Mutating a minibinder against the toxin RelE

The target is the bacterial addiction module toxin RelE.

Target sequence: MAEPYSIEFSPEAEIHLRTLTARQQQIVLNAIVEQLTYQPTVETKNRKKMRSNPLASWELRVSKLRVYYDIEEAAEQSLLLVAIRAVGVKERNQVFIGGAEIEL

Starting binder sequence: MRLTREDMEEYRRRIREGFPAGNAPDVFNEIYDDAVARARAAAEGDEDEYHRILDELMSGNLDVTIDVLRSLR

The two are predicted to dock like this:
Amino acid sequence: MAEPYSIEFSPEAEIHLRTLTARQQQIVLNAIVEQLTYQPTVETKNRKKMRSNPLASWELRVSKLRVYYDIEEAAEQSLLLVAIRAVGVKERNQVFIGGAEIEL
Amino acid sequence: MRLTREDMEEYRRRIREGFPAGNAPDVFNEIYDDAVARARAAAEGDEDEYHRILDELMSGNLDVTIDVLRSLR
Repeated sequence: MAEPYSIEFSPEAEIHLRTLTARQQQIVLNAIVEQLTYQPTVETKNRKKMRSNPLASWELRVSKLRVYYDIEEAAEQSLLLVAIRAVGVKERNQVFIGGAEIEL
Repeated sequence: MRLTREDMEEYRRRIREGFPAGNAPDVFNEIYDDAVARARAAAEGDEDEYHRILDELMSGNLDVTIDVLRSLR
């Protein structure tokens, strides 16, 4: 019995989304709502817990797109939140966020 | 070409009706397909104009989507 999560984008993630093509935007938004609204912390082929890093605790893989997110839960406030921290594109084993290569 | 106020109101309504009920991906697909169709019609075969118009429409669609998702809490 899964509880739905709300989805919020950081200002940085909004900027990253605008660097994507129109089709990539549509594809990644579909995947975010399909795969993160329920059970965003259940590891699958496409949802992976990340090692400690300054970007986020979780990665969602969507074709060559990568979505980095954290989970915020506070039962006292009935808060179930997926906080999207960044959106990137994987090219030849490298991830680019906002067009800048990153190392994770 | 920019989204009109009527476009944005309809888009907000469709997203709210589809989310979290599981229909939001269908709505996103329809909104994308509509933007493509409108850009193609407006560009009248000019590929550079098509991409310019599509990007402008999708920038507006993204603004609406982010705002609606934030407000569904």

No experiment stands behind the structures or binding outcomes described here; all are computed predictions.

Were the starting binder to take on F19M and L62H, the predicted result would be a loss of binding. Binder Phe19, in helix 1, rests against target Ile7, Val33 and Thr37, and binder Leu62, in helix 3, against target Leu17 and Arg18. The variant cannot be placed reliably on RelE. Either losing the phenyl ring or introducing a polar histidine could be responsible. The start remains the current lead.

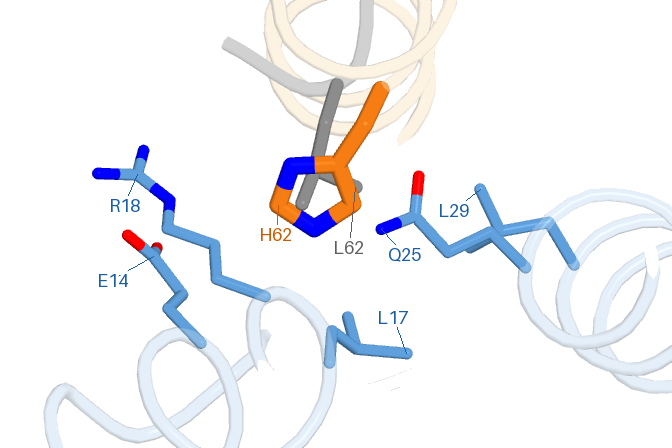
L62H beside target Glu14, Leu17, Arg18, Gln25 and Leu29, with the old side chain gray, the new one orange and target residues blue. Only one of the repeated predictions is pictured each time, with dashes for its possible hydrogen bonds; the text counts only contacts that most of the models share.

Assessed against the target, D63H is predicted to sit about level with the current lead, and is not kept. The binder's Asp63, in helix 3, forms a salt bridge with target Arg18, whereas histidine only grazes target Glu14 and Arg18. That charge pair therefore seems dispensable here.

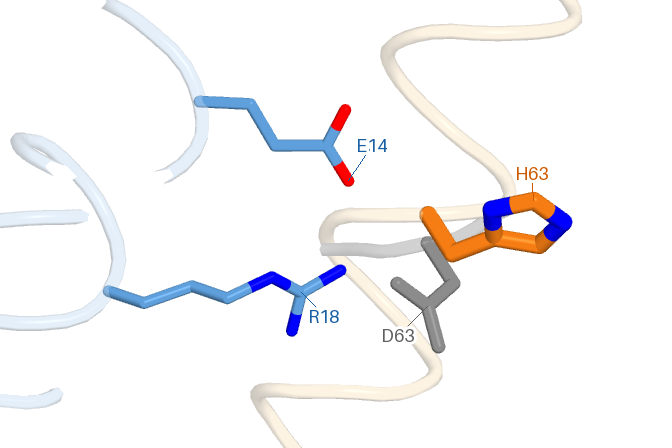
D63H with target Glu14 and Arg18.

Once P25V and F28M are in helix 2, affinity is expected to be higher. Binder Val25 keeps proline's contacts with target Val33 and Glu34, and binder Met28 keeps phenylalanine's with target Leu29, Asn30 and Val33. Elsewhere, binder Asp55 gains a hydrogen bond to the target's Ala22 backbone and binder Arg70 a salt bridge to target Glu8, although binder Asp63 nears the like-charged target Glu14. A flexible methionine may let the helices settle better, but neither mutation can be credited alone. Both are carried forward.

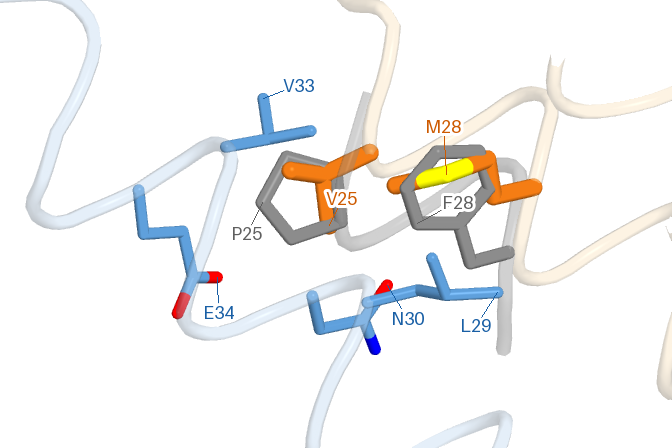
P25V and F28M with target Leu29, Asn30, Val33 and Glu34.

The Y32Q variant's modelled affinity sinks far below that of the current lead. Binder Tyr32, in helix 2, lies against Ala22, Arg23 and Gln26 on a target helix. With glutamine, no dependable bound arrangement emerges. A flexible amide probably cannot replace the broad, flat packing surface of the ring.

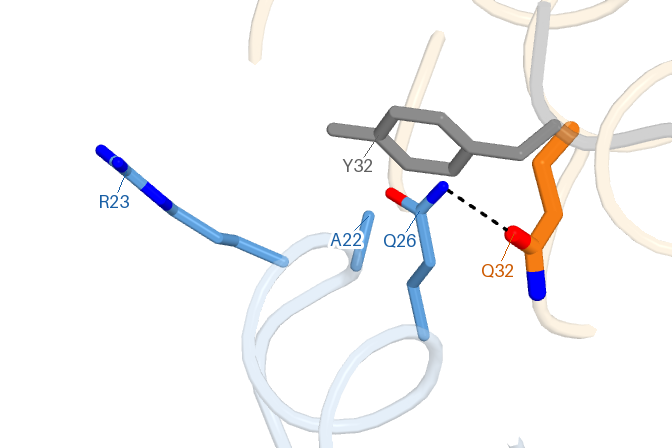
Y32Q with target Ala22, Arg23 and Gln26.

Computed against the current lead, Y32N with R73Q comes out strongly negative for binding. Besides the tyrosine, this design removes the binder's terminal Arg73, which touches target Ser6 and forms a salt bridge with target Glu8. The new complex is too uncertain to read contacts from. Given Y32Q, losing the ring could be enough, leaving the effect of R73Q unknown.

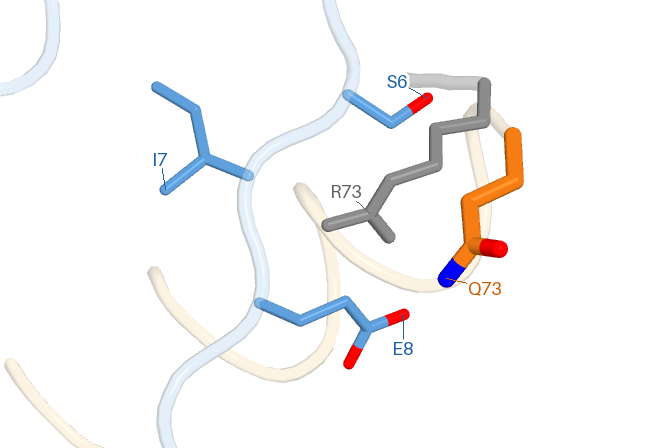
R73Q with target Ser6, Ile7 and Glu8, the variant laid onto the earlier design's pose.

Taken on its own, L54I appears binding-neutral in the prediction, so leucine stays. Both side chains reach from the binder's helix 3 to target Ala22, suggesting that this small hydrophobic contact tolerates a change in branching.

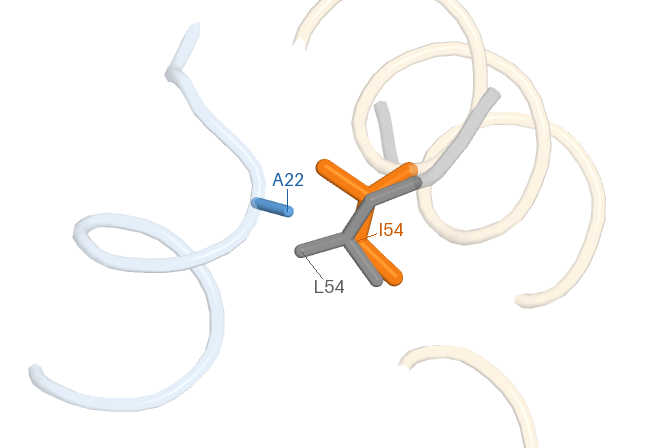
L54I with target Ala22.

Were the binder to take on Y32R, a large loss of binding would be expected. Where tyrosine covers target Ala22, Arg23 and Gln26, arginine meets only Gln26. Binder Leu54 and Asp55 also let go of target Ala22, and binder Ser59 loses a backbone hydrogen bond to target Arg18. The missing ring is a likely cause, perhaps compounded by positive charge near target Arg23.

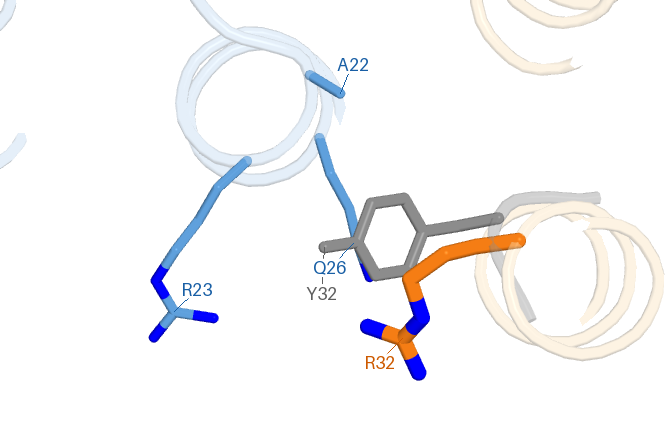
Y32R with target Ala22, Arg23 and Gln26.

Modelling D7E against the target places it far above the current lead, and it is carried forward. Neither aspartate nor the longer glutamate at this helix 1 position makes lasting contact with RelE. Elsewhere, binder Phe19, Val25 and Leu62 gain packing against target Val33, Asn30 and Leu29, respectively, and binder Asp63 no longer crowds target Glu14. Binder Met28 loses target Asn30, and binder Arg70 its bridge to target Glu8. The effect is presumably indirect; the contacts do not explain its size.

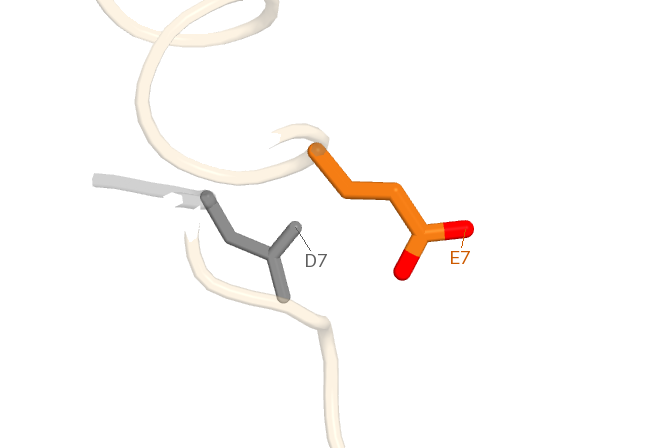
D7E, with no target residue near enough to be drawn.

Once N29T and R70L are in the sequence, predicted affinity is much lower. Binder Asn29, in helix 2, hydrogen-bonds to target Gln26 and Asn30, which threonine scarcely reaches. Binder Arg70, in helix 3, makes a backbone-to-backbone hydrogen bond with target Ile7 and a salt bridge with target Glu14; leucine simply leans on Ile7. Both sites lose polar interactions, and their contributions cannot be separated.

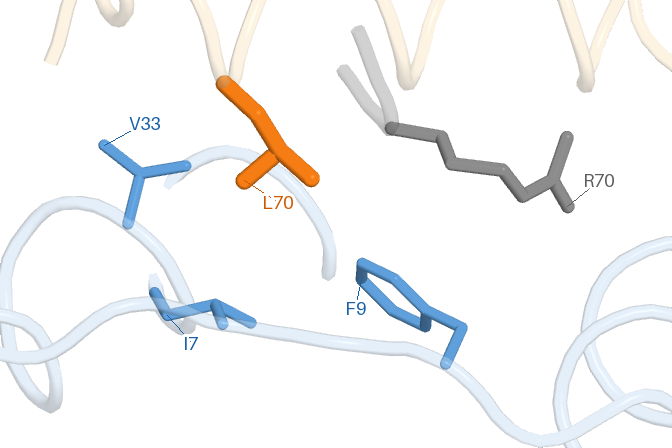
R70L with target Ile7, Phe9 and Val33, the old binder laid onto the new pose.

The R70F variant's computed affinity falls far below the current lead's. Phenylalanine trades arginine's hydrogen bond and salt bridge for packing against target Ile7, Phe9, Ile32 and Val33. Meanwhile binder Phe19, Val25 and Met28 all lose target Val33, though binder Ala24 gains it. The ring may be competing for a surface the binder already covers: new hydrophobic contacts can come at the expense of existing ones.

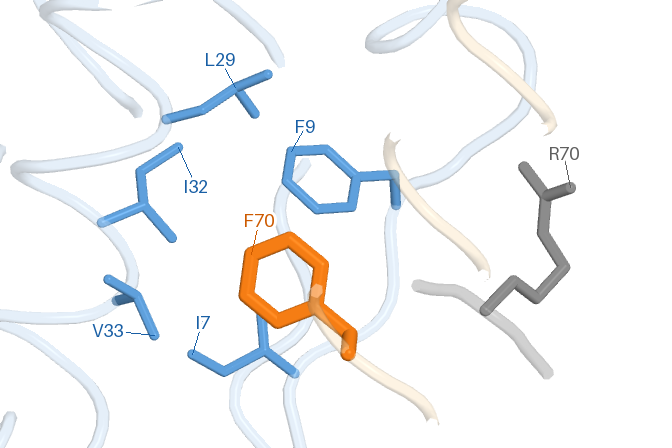
R70F with target Ile7, Phe9, Leu29, Ile32 and Val33, the old binder laid onto the new pose.

For D55K with L62D, both in helix 3, the computed outcome is strongly negative for binding. Binder Asp55 only brushes target Ala22, and lysine finds no steady partner. Binder Leu62 fits against target Leu17, Arg18 and Leu29, while aspartate hardly meets even Arg18, and the binder shifts on the target. Putting a charge into a hydrophobic contact is the likelier cause, though this design does not isolate it.

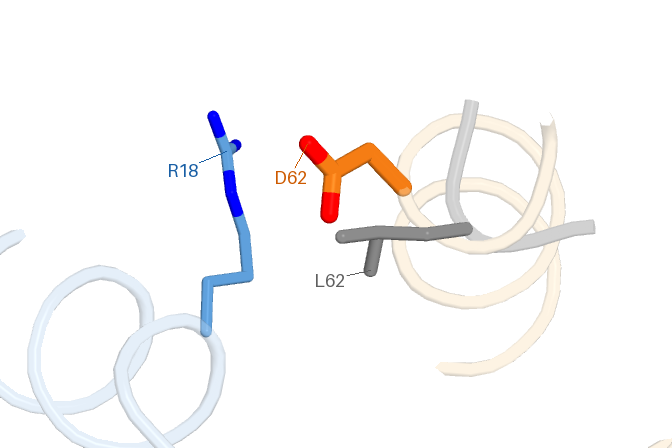
L62D with target Arg18, the old binder laid onto the new pose.

By itself, N29Y appears to strongly disfavor modelled binding. Asparagine's hydrogen bonds to target Gln26 and Asn30 give way to a glancing contact with Gln26, and binder Val25 loses target Asn30 and Glu34. Tyrosine can form hydrogen bonds, but its hydroxyl probably sits too far out to replace the compact amide.

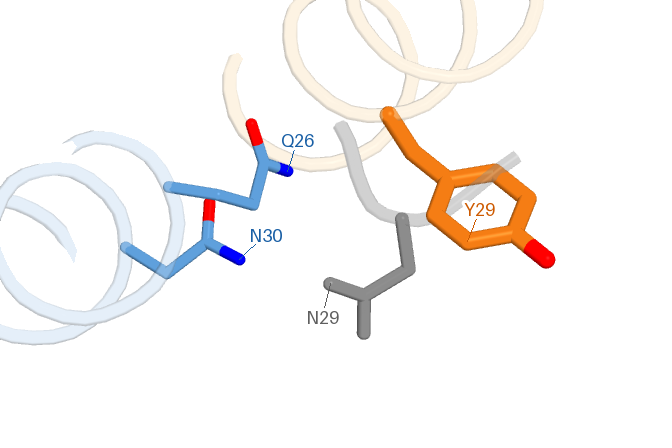
N29Y with target Gln26 and Asn30.

Were the binder to adopt L72N in its terminal loop, binding would be predicted to weaken. Leucine lies against target Pro4 and Ser6; asparagine hydrogen-bonds to Ser6 but leaves Pro4, and binder Leu62 loses target Leu29. The new bond apparently does not repay the lost packing, perhaps because water competes for it.

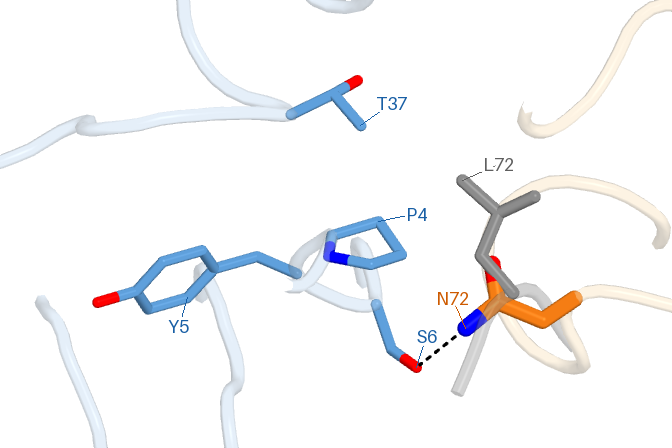
L72N with target Pro4, Tyr5, Ser6 and Thr37.

Evaluating Y32T with S71M places predicted binding far below the current lead. Threonine keeps only target Gln26 of the tyrosine's partners, and binder Leu62 and Thr65 lose target Leu29. Binder position 71, in helix 3, has no persistent target contact as serine or methionine, so suspicion falls mainly on the lost ring.

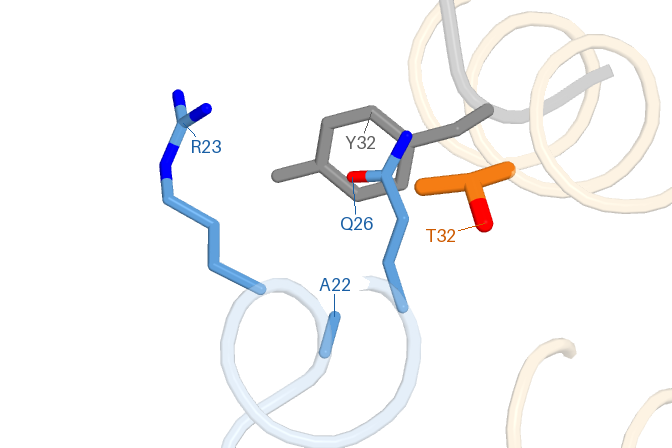
Y32T with target Ala22, Arg23 and Gln26.

Once L62S is in place, expected affinity is far lower. Leucine spans target Leu17, Arg18 and Leu29, whereas the serine variant yields no trustworthy complex. This single mutation supports what the paired histidine and aspartate designs suggest: binder position 62 seems to need a sizeable nonpolar side chain.

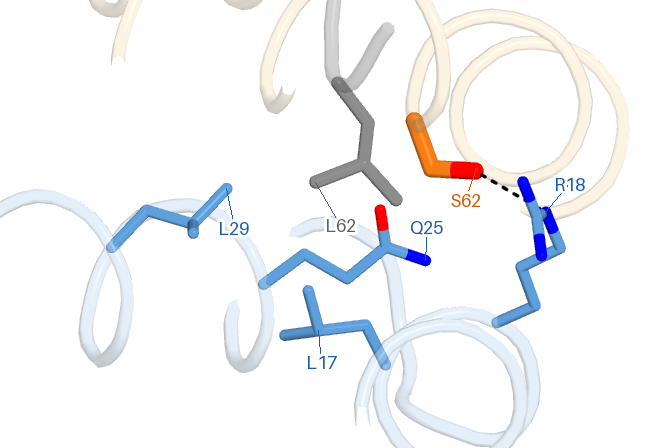
L62S with target Leu17, Arg18, Gln25 and Leu29.

The variant carrying N29H and D63W probably sinks far below the current lead in computed affinity. Binder His29 keeps a hydrogen bond to target Asn30 but not Gln26, and binder Trp63 replaces the salt bridge to target Arg18 with a faint touch. Since D63H gives up that bridge at little predicted cost, N29H is suspect, although tryptophan's bulk could also matter.

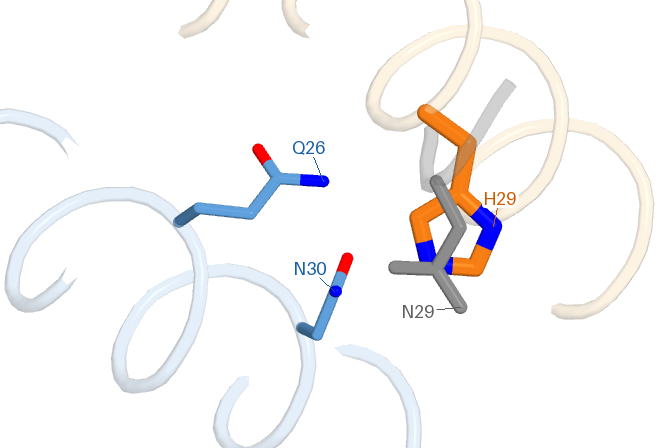
N29H with target Gln26 and Asn30.

Computed against the current lead, L62I is positive for binding, and is carried forward. Isoleucine retains target Leu17 and Arg18 and exchanges target Leu29 for Gln25. Binder Phe19 gains target Thr37, while binder Leu69 loses target Phe9 and Val33. Unlike the polar replacements, isoleucine preserves leucine's size and hydrophobicity, and its branching nearer the backbone may suit this surface better.

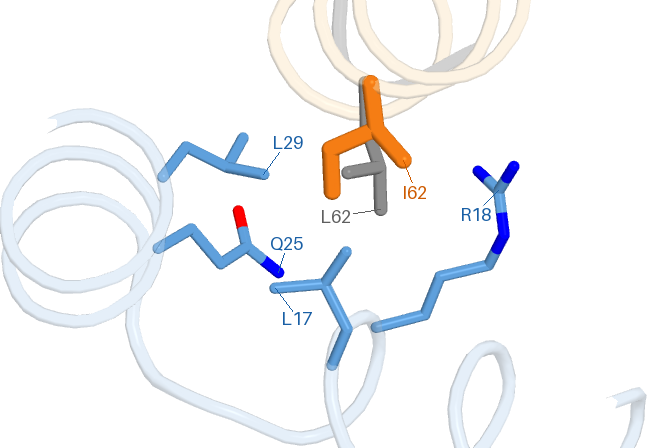
L62I with target Leu17, Arg18, Gln25 and Leu29.

Taken alone, Y32W appears to strongly disfavor predicted binding. In the current lead, tyrosine contacts target Ala22 and Gln26; tryptophan keeps both and adds target Arg23. Some contacts return elsewhere, but binder Phe19 loses target Val33 and Thr37, and binder Val25 loses target Asn30. The larger ring may unsettle the binder's seating, so being aromatic seems insufficient here.

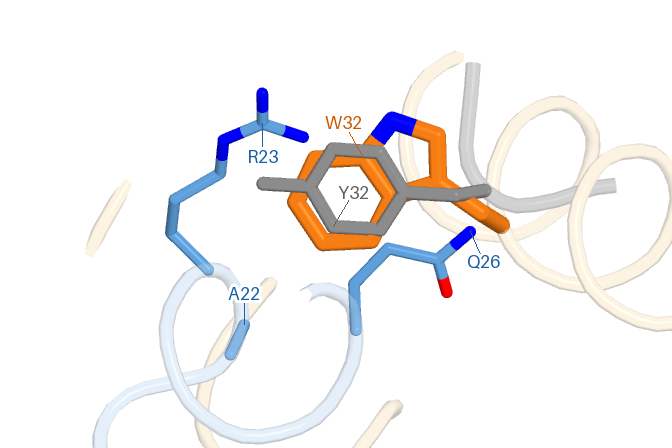
Y32W with target Ala22, Arg23 and Gln26.

The best design overall carries D7E, P25V, F28M and L62I. It is predicted to bind far better than the start, with a confidently modelled interface.

Final binder sequence: MRLTREEMEEYRRRIREGFPAGNAVDVMNEIYDDAVARARAAAEGDEDEYHRILDELMSGNIDVTIDVLRSLR

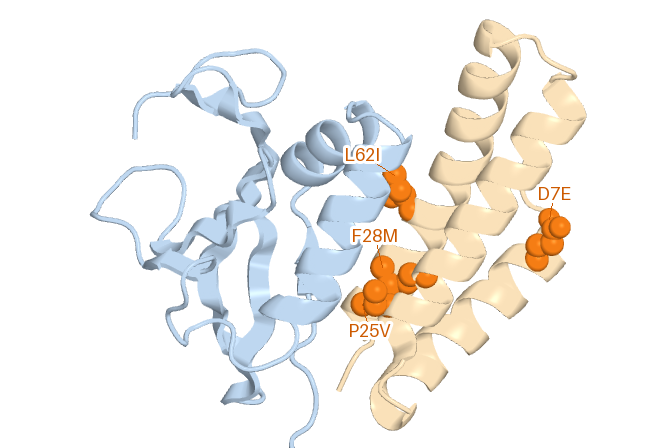
The whole final complex, with the target pale blue, the binder pale orange and side chains that differ from the start as orange spheres.

The predictions favor a binder that covers the target's Leu17, Leu29 and Val33 with well-fitted nonpolar side chains: Phe19, Val25 together with Met28, and isoleucine ahead of leucine at 62. They favor binder Tyr32 against target Ala22 and Gln26, and binder Asn29 for hydrogen bonds to target Gln26 and Asn30. Near the target's N-terminus, they prefer binder Arg70, whose backbone bonds to target Ile7, and Leu72, beside target Pro4. Away from the interface, binder Glu7 is preferred for unclear reasons, while at the interface L54I and D63H are tolerated. In the binder, the predictions argue against polar residues at 62 or 72, hydrophobic replacements at 70, and any of the tested substitutes at 29 or 32, whether smaller or larger.